User: A tyrosine sits among leucines and aspartates on a helical face of this Alphaproteobacteria toxin. What does a nanobody need to bind this protein?

Target: MRRLDFARAALADLDAIYRHSLTEFGEAQADHYAGMIDAAFQLLAEFPEAGVLVPDRVDGLRRRNVGAHAILYQALTNRVRIVRLLHQRMDPNRHL

Starting nanobody: QVQLQESGGGLVQAGGSLRLSCAASGRTFSIGAFGWFRQAPGKEREFVAAIYVKISIANYADSVKGRFTISRDNAKNTVYLQMNSLKPEDTAVYYCAASRRIFIGGNYDYWGQGTQVTVSS

Advisor: Each candidate is compared with the incumbent, the best design so far. All structures and binding effects are computed, not measured. Numbering runs sequentially along each chain, without an antibody scheme, and every mutation is in the binder.

User: Label I57→E/R101→A/F103→N/I104→L as a gain, a loss or neutral for binding.

Advisor: A predicted loss. These mutations remove hydrophobic side chains from CDR2 and CDR3 and make the binder more negative. Neither this candidate nor the start docks reliably, so contacts cannot explain the result.

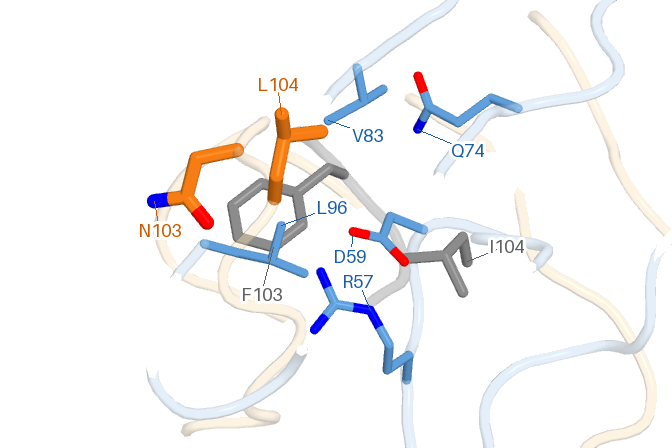
F103→N/I104→L near target R57, D59 and Q74, with old side chains gray, new ones orange and target residues blue. In every panel, a dashed line is a polar contact in that particular model; the text counts only contacts that most of the models share.

User: How does I55→E rate?

Advisor: Harmful, by prediction. An acid replaces a hydrophobic CDR2 residue, though there is still no dependable pose to show what it faces.

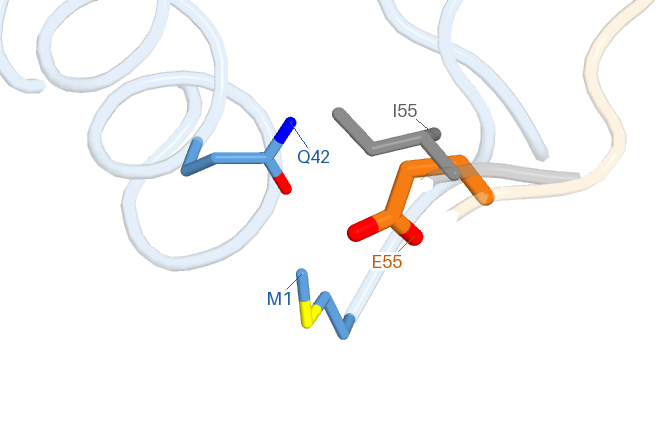
I55→E with target M1 and Q42.

User: True or false: S56→G/I57→L/F103→L boosts affinity.

Advisor: False; predicted affinity goes down. CDR2 loses a hydroxyl and CDR3 an aromatic ring, and the binder's placement remains uncertain.

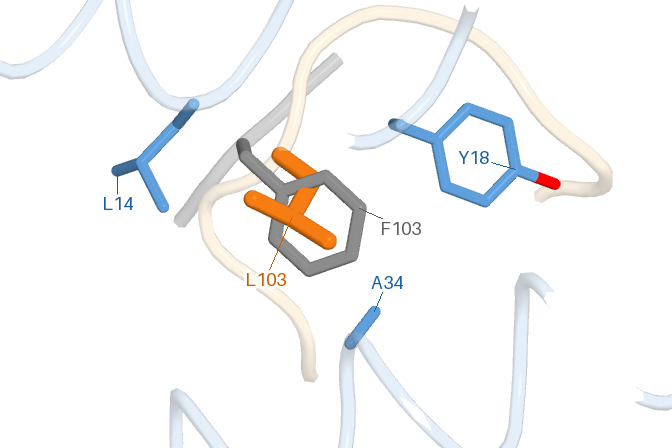
F103→L with target L14, Y18 and A34.

User: If F103→L is made alone, does binding suffer?

Advisor: No, it is expected to hold about steady. Trading one hydrophobic side chain for another settles no pose, and the start remains the incumbent.

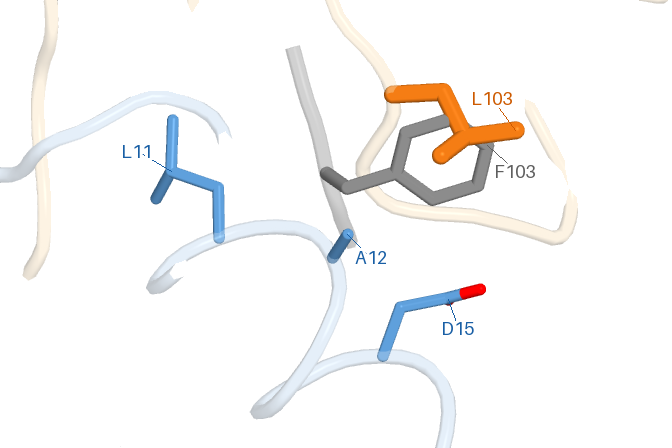
F103→L with target L11, A12 and D15.

User: Is Y52→V/I57→G/F103→E a gain, a loss or neutral?

Advisor: A predicted gain, and the new incumbent. A credible pose appears, with CDR2's V52 against target L11 and G57 grazing target F6, L11 and L14. In CDR3, E103 has no consistent partner. Smaller side chains may let CDR2 approach the helix, but no single mutation can take the credit.

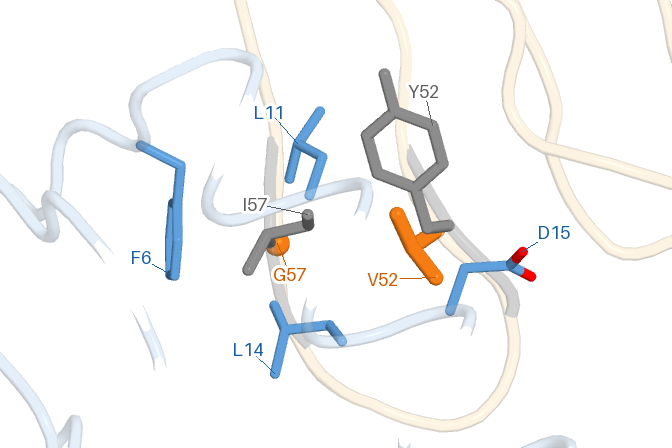
Y52→V/I57→G with target F6, L11, L14 and D15.

User: Rate I55→F/A58→T/R101→G/I104→V.

Advisor: Harmful, the predictions say. In the incumbent, I55 nestles among target L14, Y18, A34 and I37, R101 forms a salt bridge with target D15, and I104 rests on target R8 and L11. The candidate has no clear placement. Glycine cannot keep that salt bridge, which is one possible cause.

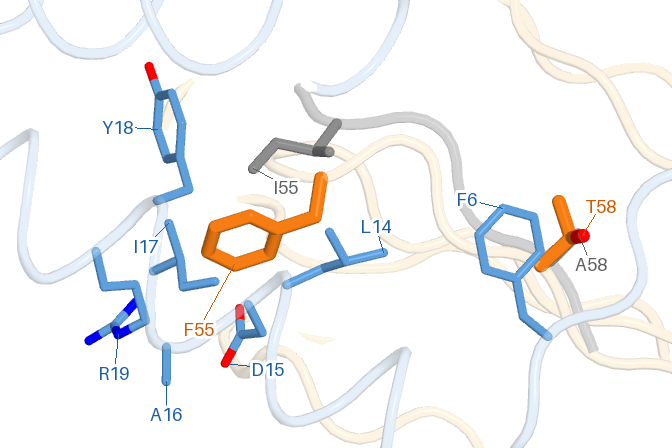
I55→F/A58→T with target F6, L14 and Y18.

User: True or false: I55→L/S56→I/G57→N raises affinity.

Advisor: False; modelled affinity falls steeply, and the pose becomes unreliable. Binder S56 hydrogen-bonds to target D38 in the incumbent. Isoleucine has no hydroxyl to offer that carboxylate, and asparagine may crowd the hydrophobic surface beside binder G57.

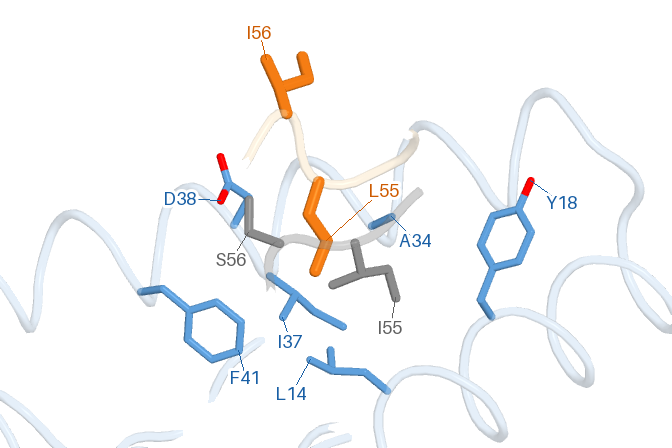
I55→L/S56→I with target L14, I37, D38 and F41.

User: Would binding suffer with K54→R/I55→F/A58→T?

Advisor: Yes, it is predicted to suffer. The incumbent's K54, in CDR2, lies along target Y18 and pairs with target D31, while its A58 skims target F6 and L11. Arginine keeps the charge, but all three replacements are bulkier. Without a trustworthy pose, the cause stays open.

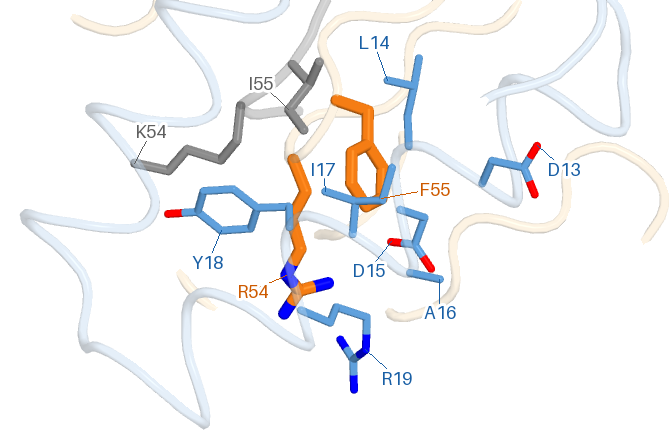
K54→R/I55→F with target L14, D15 and Y18.

User: Gain, loss or neutral for R101→F?

Advisor: A large predicted loss, with no settled pose. Phenylalanine removes a positive charge near target R19, but also the salt bridge to target D15. That pairing seems to outweigh any repulsion in this incumbent.

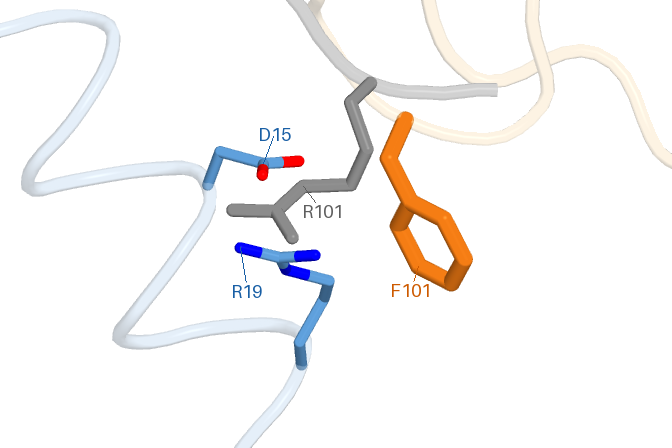
R101→F with target D15 and R19.

User: How would you rate S56→G/N59→I/R101→K/I102→R?

Advisor: Very harmful, as modelled, and the docking turns uncertain. The incumbent's S56 bonds to target D38, its N59 bonds to the backbone of target F6, and its I102 leans on target L11 and D15. Lysine preserves the charge at binder position 101, but contacts in both loops are disturbed at once.

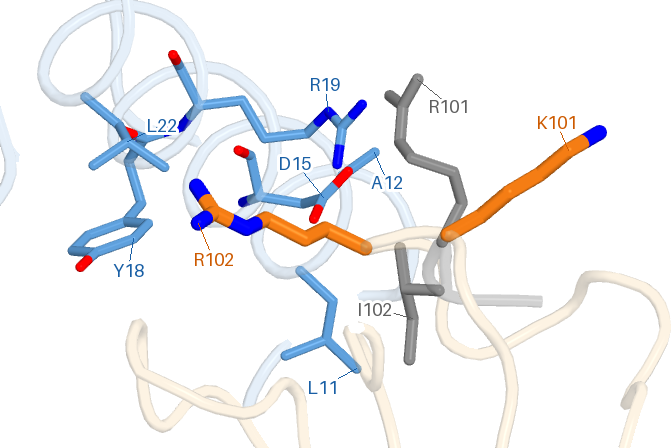
R101→K/I102→R with target L11, D15 and R19.

User: True or false: K54→F improves affinity.

Advisor: False; computed affinity drops, and no firm pose remains. A ring could in principle lie against target Y18 as lysine does, but it cannot pair with target D31, so the charge probably matters.

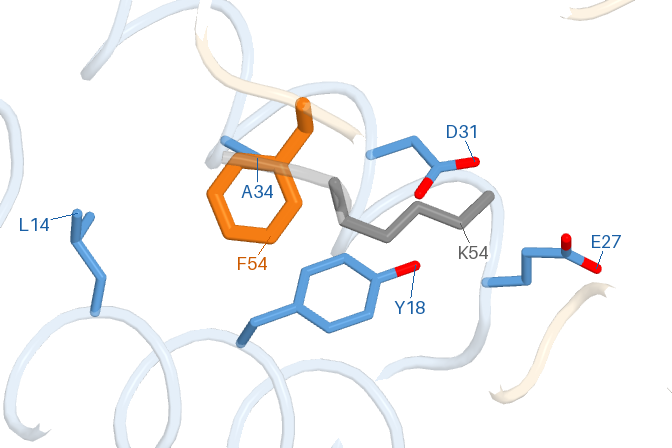
K54→F with target Y18, E27 and D31.

User: Does binding suffer under K54→H/S56→N/G57→P/R101→K?

Advisor: Yes, severely in the prediction, which finds no convincing placement. Mostly uncharged histidine is a poor substitute for lysine opposite target D31. Asparagine changes the reach toward target D38, and proline constrains the CDR2 backbone. Any of these could contribute.

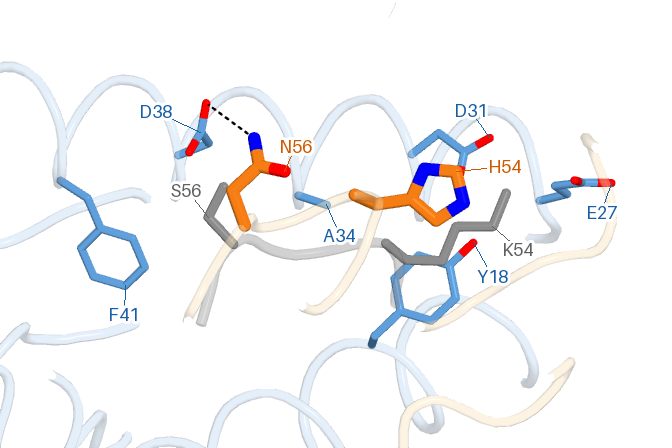
K54→H/S56→N with target Y18, D31 and D38.

User: Label S56→A/R101→M/I102→P: gain, loss or neutral?

Advisor: A heavy predicted loss, leaving the pose unresolved. The hydroxyl facing target D38 and the charge facing target D15 both disappear, and proline may distort CDR3 where isoleucine meets target L11.

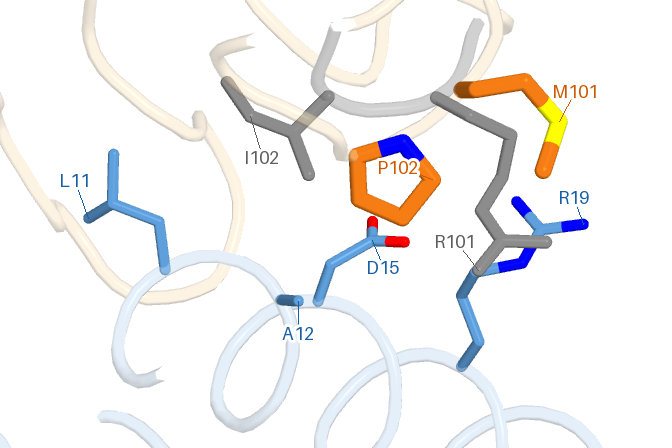
R101→M/I102→P with target L11, D15 and R19.

User: Rate R100→H.

Advisor: Neutral, most likely, going by the prediction. This CDR3 arginine only brushes target R19, and histidine makes no lasting contact. Binder S56 picks up a hydrogen bond to target Q42 without clear benefit, so the incumbent stays.

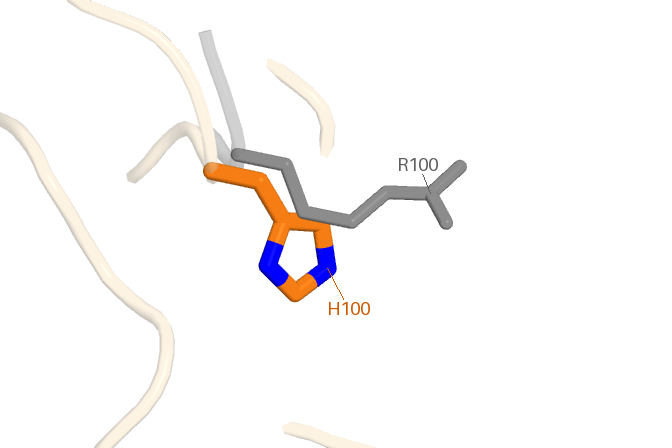
R100→H, with no target residue near enough to draw.

User: True or false: V52→Y/I55→F/A58→T/I102→T boosts affinity.

Advisor: True, predicted affinity rises sharply, and this becomes the incumbent. The pose shifts. The restored Y52 reaches target F6 as well as L11. Binder F55 keeps isoleucine's contacts with target L14, A34 and I37, leaves Y18, and adds D38 and F41, plausibly filling the largely hydrophobic groove between the helices better. Binder T58 bonds backbone to backbone with target L4, on a strand. Binder T102 moves from target L11 and D15 to Y18, with a backbone hydrogen bond to R19.

I55→F/A58→T also appears in two losing candidates, so its value seems to depend on the accompanying mutations.

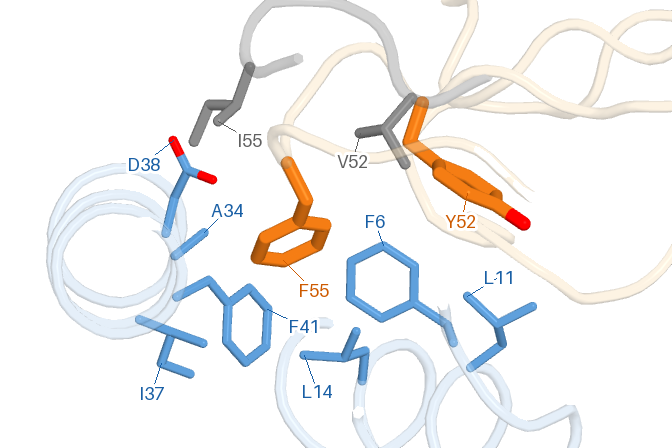
V52→Y/I55→F with target F6, L11, L14, I37 and F41.

User: If E103→F is made, does binding suffer?

Advisor: Yes, it is expected to suffer badly, and the pose is no longer dependable. Binder E103 only grazes target D15 and R19, so contacts do not explain the size of the effect. Glutamate may favor a useful CDR3 shape that the original phenylalanine does not.

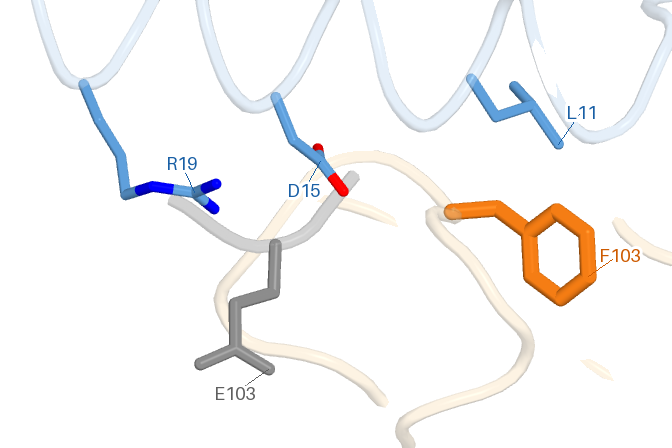
E103→F with target L11, D15 and R19.

User: Is T102→Q a gain, a loss or neutral?

Advisor: A large computed loss, with no clear docking. Threonine fits against target Y18 and makes a backbone hydrogen bond with target R19. Glutamine is also polar, but may be too long for this spot.

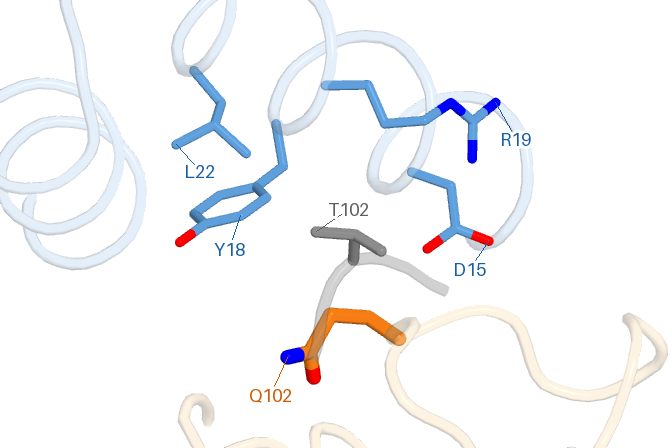
T102→Q with target D15, Y18 and R19.

User: What is your rating of G105→Y?

Advisor: Strongly harmful, by prediction. In CDR3, G105 makes a backbone hydrogen bond to target D15. Tyrosine trades it for packing against target R8 and L11. Meanwhile binder T58 loses its bond to target L4, and binder R101 loses a hydrogen bond to target Y18 and a salt bridge to target D31. The added bulk appears to push the binder out of register.

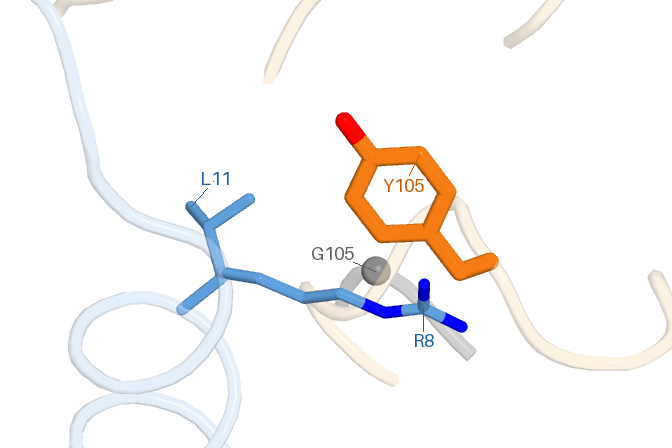
G105→Y with target R8 and L11.

User: True or false: T102→N increases affinity.

Advisor: True, modelled affinity climbs substantially, and the mutation is kept. Where threonine meets target Y18 and R19, asparagine sits against target L11 and D15, hydrogen-bonding to D15 through backbone and side chain. Binder I104 gains packing with target R8 and L11, plus a backbone bond to R8. In exchange, binder N59 stops packing against target F6, and binder R101 loses its bonds to target Y18 and E27. Since glutamine carries the same amide, asparagine's shorter reach is probably what suits this position.

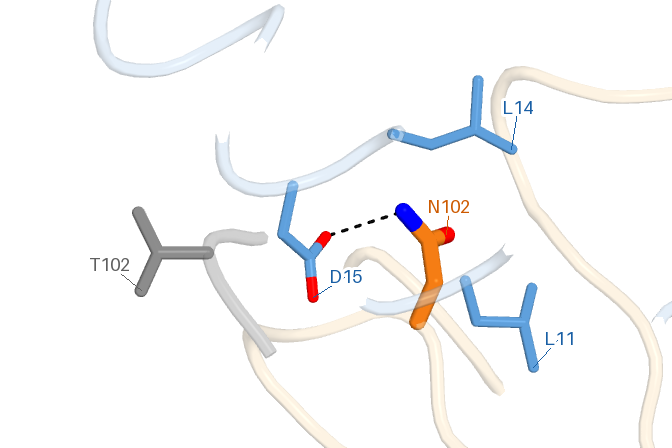
T102→N with target L11, L14 and D15.

User: Which design comes out best overall?

Advisor: The one carrying I55→F/I57→G/A58→T/I102→N/F103→E. It has a confidently modelled interface and is predicted to bind far better than the start.

Final nanobody: QVQLQESGGGLVQAGGSLRLSCAASGRTFSIGAFGWFRQAPGKEREFVAAIYVKFSGTNYADSVKGRFTISRDNAKNTVYLQMNSLKPEDTAVYYCAASRRNEIGGNYDYWGQGTQVTVSS

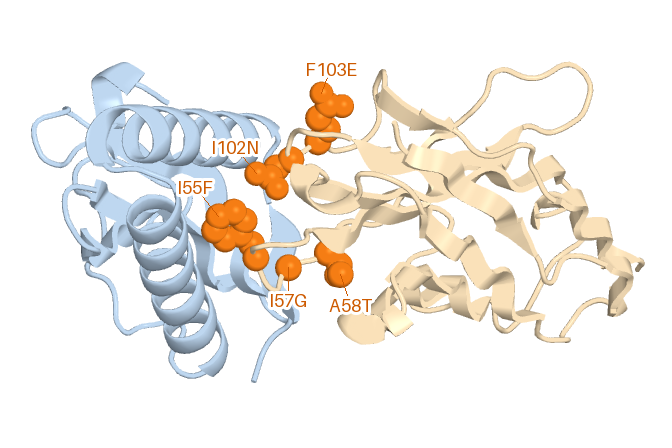
The final complex, with the target pale blue, the binder pale orange and side chains that differ from the start as orange spheres.

User: What does this target want from a binder?

Advisor: The predictions favor a CDR2 that combines aromatic packing with polar anchors. Binder Y52 covers target F6 and L11, and binder F55 occupies the groove lined by target L14, A34, I37 and F41. Around them, binder K54 supplies a positive charge for target D31, and binder S56 a small hydroxyl for target D38. Binder T58 and N59 bond to the target's strand backbone at L4 and F6.

In CDR3, they favor a short amide at 102 for target D15, a hydrophobic residue at 104 against target R8 and L11, glutamate at 103 and glycine at 105.

Single mutations argue against aromatic rings at binder positions 54, 103 and 105, against glutamine at 102 and, in the earlier pose, against phenylalanine at 101. Replacing binder S56 or enlarging G57 also looks unfavorable, although that evidence comes only from combined mutations.